User: My target, a Barwin domain-containing protein from Xylariales, has a loop tryptophan flanked by two cysteines. How does my nanobody meet it?

Target: MFSLTKIVAAVGLVATSAVAFTGDLTHYDAGLGACGWTNTASDMIVALAIAQYGTDANPNNAAVCGKQIAINYNGKTVVAEVVDKCWGCASGDIDVSNAVFSQLTDLGVGRVQVTWDFI

Starting nanobody: QVQLQESGGGLVQAGGSLRLSCAASGRTLSLFGMGWFRQAPGKEREFVTAIDRSGVYKNYADSVKGRFTISRDNAKNTAYLQMNSLKPEDTAVYYCAGEDRGGGSSDNRWNYWGQGTQVTVSS

In silico complex, binder last:
């Protein structure tokens, strides 16, 4: 008795391809970061190159602050939160806490090439 | 160890120009981000400008945009600050600083500092 034809507009999910970054992974002593937070070596944190962090004179305003990245190395994946910037990094390089680095490889290695992307 | 030494400071009339140099020894500047800071008497040290390791990405404090230019010359192991259209408000001690990845202190990633060079701009 009741026939209501509804036109349901399909909301297509647009799959966007994330562009993975390639760069060197190093580790640094955590402390007060460019996002305005204080962190320690046990926190899962990362400093980004300026190319990804941005150039605002007040770095606390960077849109990347608090975003997470997934870091891939030798079949391992580790997540870190963006808290800082790195003027000494080349584009795509990341500088992480000891906690992040040691989950991927030995701290004594000091520098390895990784891939990573925002999640 | 890394040592940074500023030079090129001096007395200049308002509207004039100076170029500061920051010479590094001990390690190559190509491994560092470089920055310039300044401190006027009775004021906190303030950011002026920085250049990343690649030389592509630069940032300037609003007070110096369009007047100051940071650059680097890896062959001379030296960073530069070109200061044009100088104002009396630019009077300060200018410090160069270096940021090494993977070696920062717990509270400050600017690892290395020069001793400073005085810039005085007369009206």
């Amino acid at each position: 008795m009741f026939s209501l034809t509804k036109i349901v507009a399909a909301v297509g999910l647009v799959a966007t391809s994330a562009v993975a970054f390639t760069g060197d992974l190093t580790h640094y002593d955590a402390g007060l970061g460019a996002c305005g937070w204080t962190n320690t070596a046990s926190d899962m944190i990362v400093a980004l190159a300026i190319a990804q962090y941005g150039t605002d004179a007040n770095p606390n305003n960077a849109a990347v602050c608090g975003k997470q990245i997934a870091i891939n190395y030798n079949g391992k994946t580790v997540v870190a939160e963006v808290v800082d910037k790195c003027w000494g990094c080349a584009s795509g390089d990341i500088d992480v806490s000891n906690a992040v680095f040691s989950q991927l490889t030995d701290l004594g290695v000091g520098r390895v090439q990784v891939t990573w992307d925002f999640i | 160890q890394v040592q940074l030494q500023e030079s090129g400071g001096g007395l200049v009339q308002a509207g004039g120009s100076l170029r500061l140099s920051c010479a590094a020894s001990g390690r190559t500047l190509s491994l560092f981000g470089m920055g310039w800071f300044r401190q006027a008497p009775g004021k906190e040290r303030e950011f002026v400008t920085a250049i990343d390791r690649s030389g592509v990405y630069k940032n300037y404090a609003d007070s110096v945009k369009g007047r100051f230019t940071i650059s680097r010359d890896n062959a001379k192991n030296t960073a530069y600050l070109q200061m044009n259209s100088l104002k009396p408000e630019d009077t300060a001690v200018y410090y160069c600083a270096g940021e090494d990845r993977g070696g920062g202190s717990s509270d400050n990633r600017w690892n290395y500092w020069g001793q400073g060079t005085q810039v005085t701009v007369s009206s």

Model: That is target W87, which touches binder A50, D52 and N59 in CDR2, and E99 and W110 in CDR3. Numbering is sequential along each chain. All structures here are models, and the effects on binding are computed from them rather than measured.

User: Binder R109 in CDR3 forms a salt bridge with target D95, touches C86 and hydrogen-bonds to the K85 backbone. What does R109H do?

Model: Predicted affinity holds about level. Histidine rests against target Y28 and hydrogen-bonds to D84, perhaps compensating for the lost contacts. The parent sequence, meaning the best design so far, keeps R109.

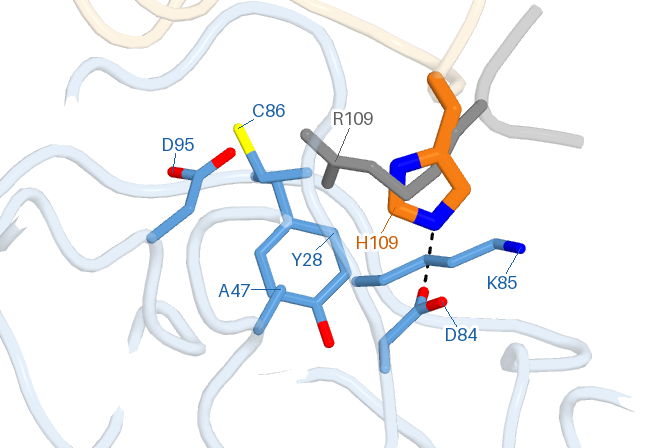
R109H near target Y28, D84 and D95, with the old side chain gray, the new one orange and target residues blue. Here and below, any dashes link polar atoms that lie close in one sampled model; only those that persist from model to model count as bonds in the text.

User: What about N59Q+E99W? Both binder residues touch target W87. N59 hydrogen-bonds to the target backbone at T55 and D56, and E99 at W87 and G88.

Model: Predicted affinity rises, and both mutations are kept. Q59 gains a hydrogen bond to target K85, while W99 lies against C86, W87 and G88 without glutamate's hydrogen bonds. Longer reach and broader packing may help, but this variant cannot separate them.

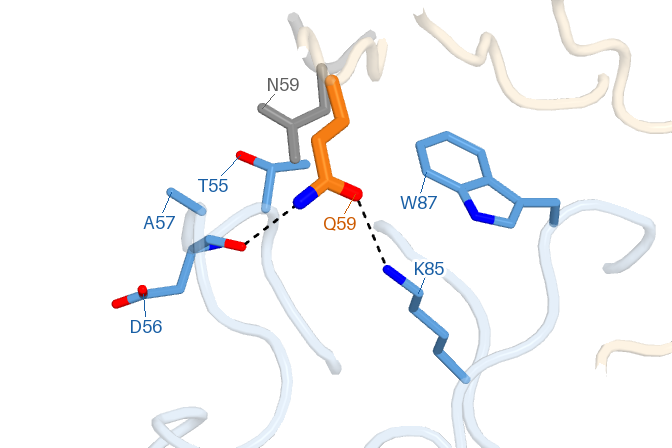
N59Q beside target T55, D56, K85 and W87.

User: Binder G33 in CDR1 only grazes target W87 and G88. How does G33A fare?

Model: It is predicted to bind far worse, so glycine stays. Alanine contacts target W87, but binder contacts with target I50, D95 and Y28 are lost elsewhere. Even a methyl group may shift the fit.

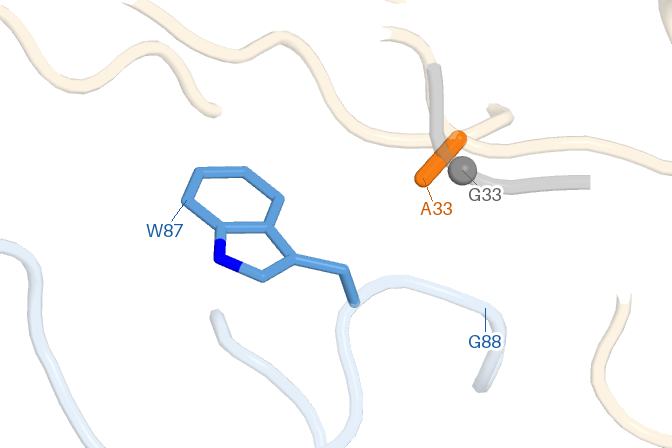
G33A beside target W87 and G88.

User: And R101P? This CDR3 arginine hydrogen-bonds to target T26 and pairs with D93, while lying near the positive R111.

Model: Predicted affinity increases, and P101 joins the parent sequence. Proline sits against target G88, and binder R53 takes over the salt bridge to D93. Relieving charge repulsion or stiffening the loop could explain the gain.

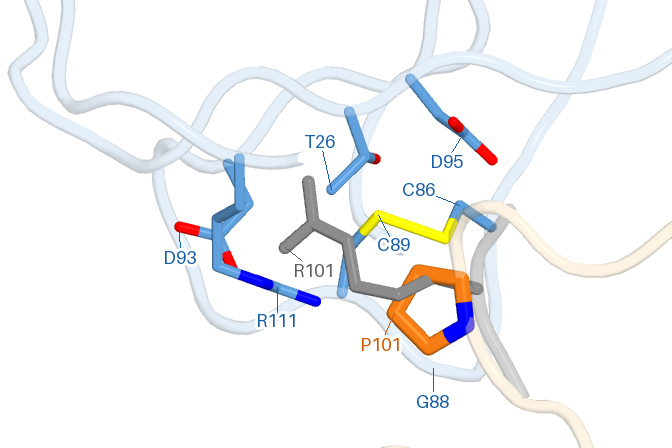
R101P among target T26, G88, D93 and R111.

User: Binder Y57 in CDR2 leans on the target's helical I50 and A51. What happens with Y57H?

Model: The mutation is predicted to be advantageous and is carried forward. Histidine touches the same pair, so the benefit may be indirect: binder F47 now meets target W87, and binder R53 adds a salt bridge to D24, although binder D52 loses contacts.

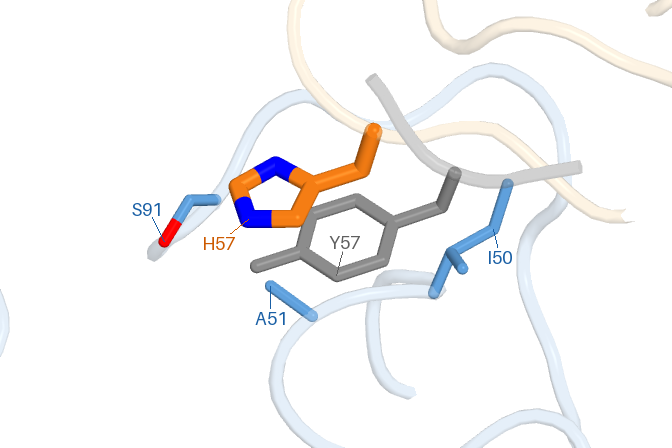
Y57H beside target I50 and A51.

User: Binder P101 now nestles against target C86, G88 and C89. What about P101G?

Model: Predicted affinity falls sharply, and proline remains. Glycine makes a backbone hydrogen bond to target T26 but gives up the ring's packing. Since it too is uncharged, proline probably offers shape or rigidity beyond simply removing arginine's charge.

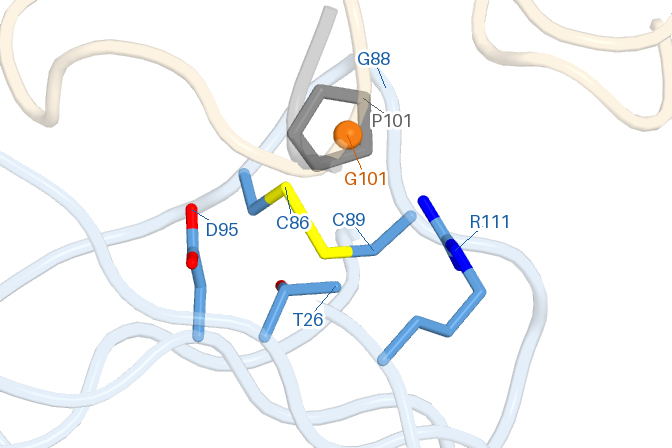
P101G near target T26, C86, G88 and C89.

User: Returning to binder G33, at the fringe of target W87 and G88, what does G33Q do?

Model: It is predicted to be severely damaging and is dropped. No reliable binding arrangement emerges, so new contacts cannot be described. Glutamine probably lacks room.

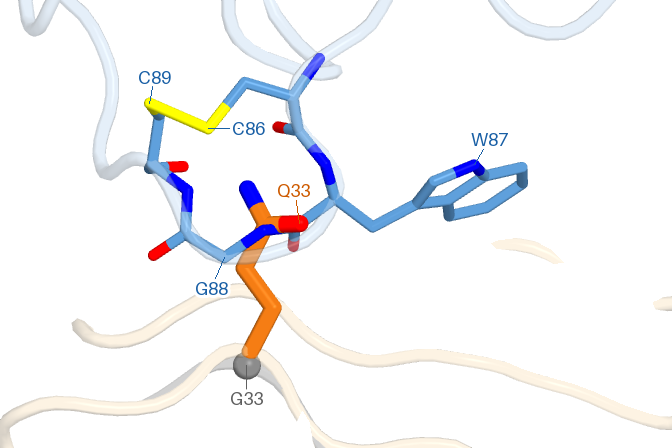
G33Q overlaid on the earlier design's pose, beside target W87 and G88.

User: And G33L, placing a hydrophobic side chain by that same target loop?

Model: Predicted affinity decreases steeply, again without a trustworthy pose, so G33 stays. With alanine, glutamine and leucine all costly, space seems to matter more than polarity.

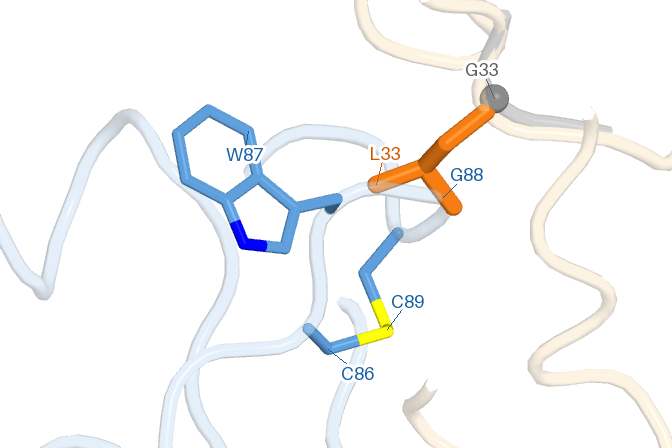
G33L overlaid on the earlier design's pose, near target C86 through C89.

User: Binder W110 presses against target W87. How does W110N compare?

Model: This variant is predicted to bind much worse and is set aside. Asparagine finds no lasting partner, and binder W99 loses its hold on target C86 and G88. The large ring may both cover target W87 and brace CDR3.

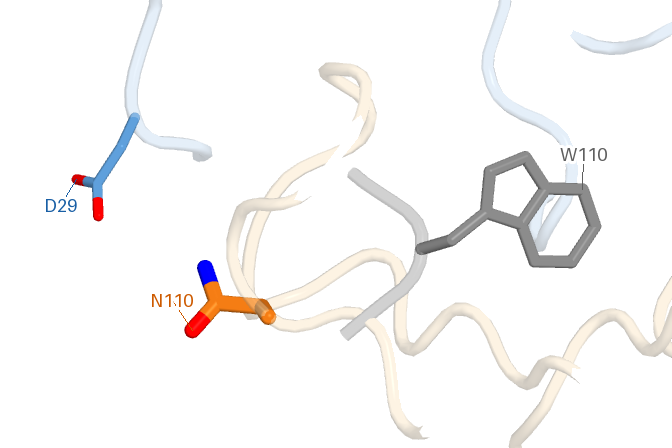
W110N near target D29, with the old binder overlaid on the new pose.

User: In the current model, binder R109 only brushes target G31, L32 and D84. What about R109K?

Model: It is predicted to be tolerated, with no clear gain, so arginine stays. Lysine makes no consistent target contact, while the binder's P101 backbone gains a hydrogen bond to target R111. One flexible cation can apparently stand in for another.

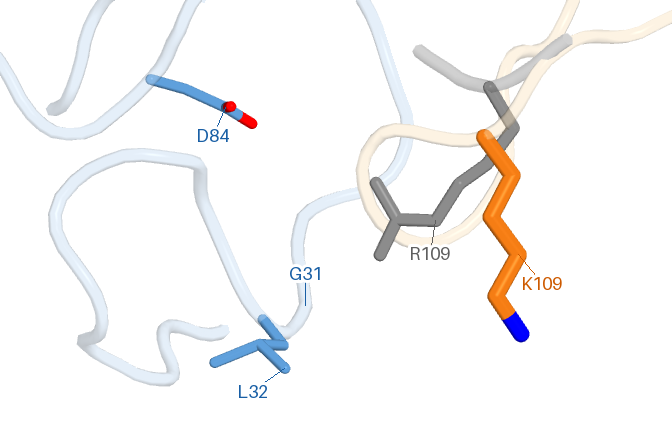
R109K near target G31, L32 and D84.

User: Binder L29 in CDR1 has no regular contact with the target. What does L29F do?

Model: Predicted affinity rises, and F29 enters the parent sequence. Phenylalanine has no regular target partner either, so the contacts do not explain the improvement.

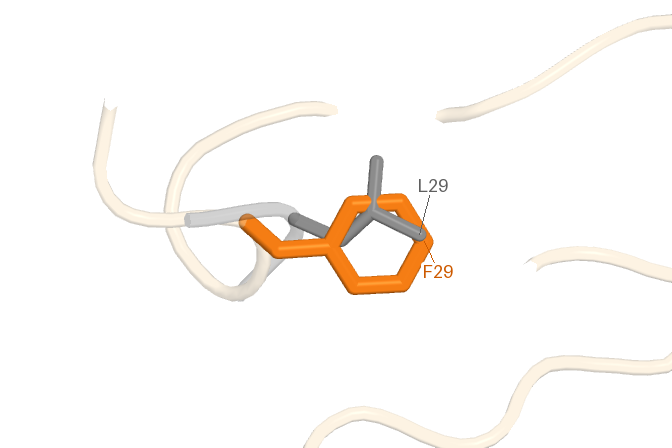
L29F, with no target residue close enough to draw.

User: Binder R109 is now modelled against target Y28, with a salt bridge to D95. How about R109Y?

Model: Predicted affinity falls a long way, so R109 is retained. Tyrosine merely skims target D84. The lost salt bridge is unlikely to be the whole reason, because the tolerated histidine and lysine lack it too. Tyrosine's larger ring may fit poorly.

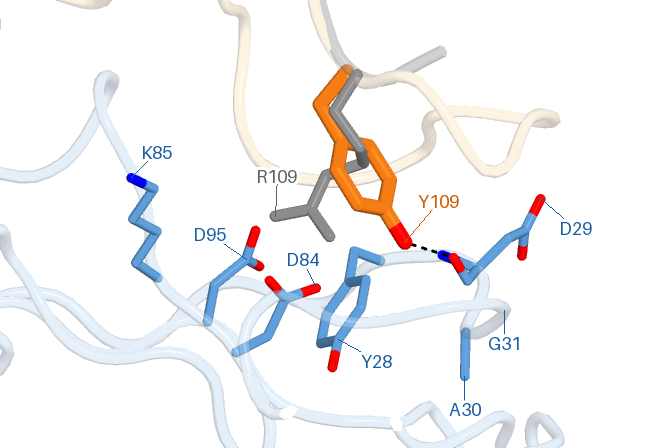
R109Y near target Y28, D84 and D95.

User: Binder S106 in CDR3 touches target Y28 and A30 and hydrogen-bonds to the backbone of D29 and G31. What follows from S106I?

Model: There is little change in predicted affinity, and serine stays. Isoleucine maintains none of those contacts, suggesting that they contribute little overall, perhaps because water can supply similar hydrogen bonds.

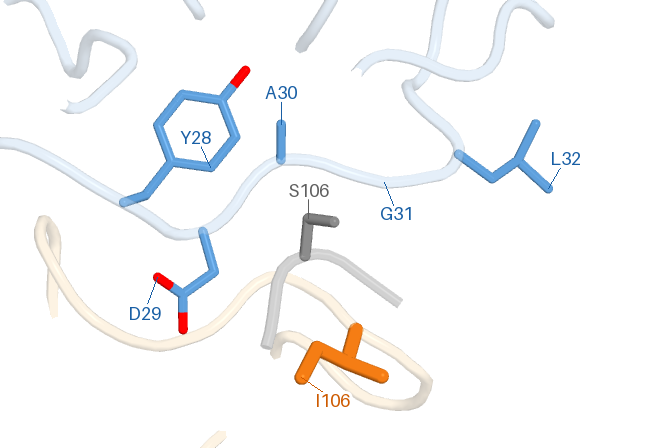
S106I beside target Y28, D29, A30 and G31.

User: And G102Q? This CDR3 glycine hydrogen-bonds through its backbone to target D95.

Model: The variant is predicted to bind about equally well, leaving the parent sequence unchanged. Glutamine touches target T26 and hydrogen-bonds to the target's G110 backbone, while binder G103 forms a backbone bond with target H27. This looks like an even trade.

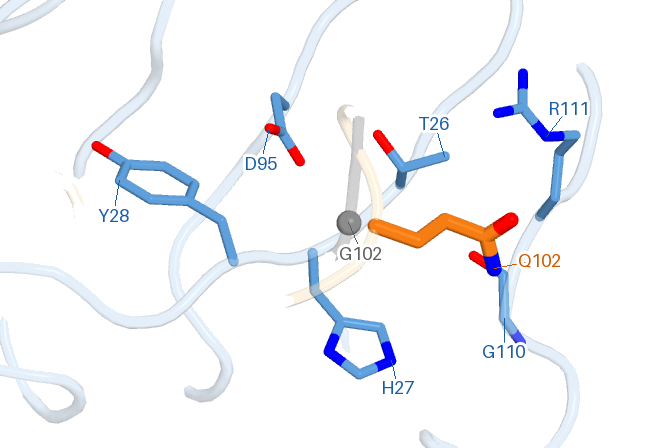
G102Q among target T26, H27, D95 and G110.

User: Binder W99 covers target C86, W87 and G88. What does the reversion W99E do?

Model: Predicted affinity decreases greatly, so tryptophan stays. Glutamate recovers its hydrogen bonds to the target backbone, but binder F47 loses target W87 and binder R53 loses target D24. Broad aromatic packing probably suits this spot better than burying a charge. This isolates the value of W99 in the present sequence, while that of Q59 remains unresolved.

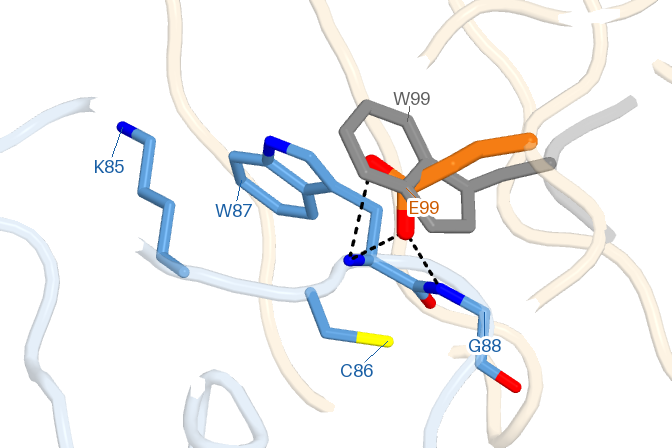
W99E beside target C86, W87 and G88.

User: Which design comes out best overall?

Model: The one carrying L29F+Y57H+N59Q+E99W+R101P. It is predicted to bind far better than the starting nanobody, with a confidently modelled interface.

Final nanobody: QVQLQESGGGLVQAGGSLRLSCAASGRTFSLFGMGWFRQAPGKEREFVTAIDRSGVHKQYADSVKGRFTISRDNAKNTAYLQMNSLKPEDTAVYYCAGWDPGGGSSDNRWNYWGQGTQVTVSS

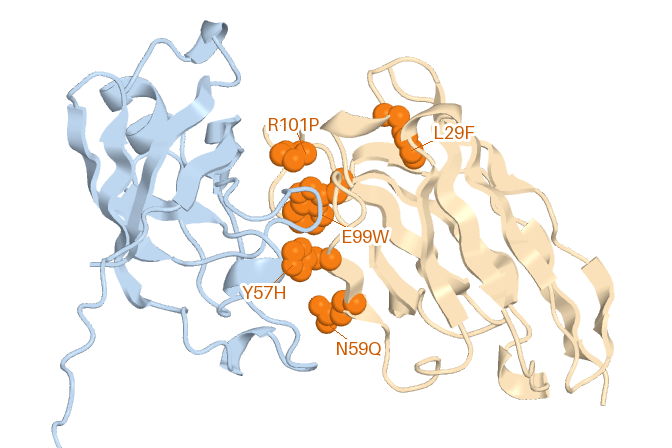
The final complex, with the target pale blue, the binder pale orange and side chains that differ from the start as orange spheres.

User: So what does this target want from a binder?

Model: The predictions favor close packing around target W87 and its loop. On the binder, that means tryptophans at 99 and 110, proline at 101 and no side chain at 33. They also prefer H57 by the target helix and, for unclear reasons, F29. Binder R53 pairs with target D24 and D93, and binder Q59 bonds to K85, though neither contribution is isolated.

Binder positions 102 and 106 appear more forgiving, and 109 accepts arginine, histidine or lysine. The predictions argue against tyrosine at 109, added bulk at 33, glycine at 101, and trading either tryptophan for a smaller polar residue, even one that adds hydrogen bonds.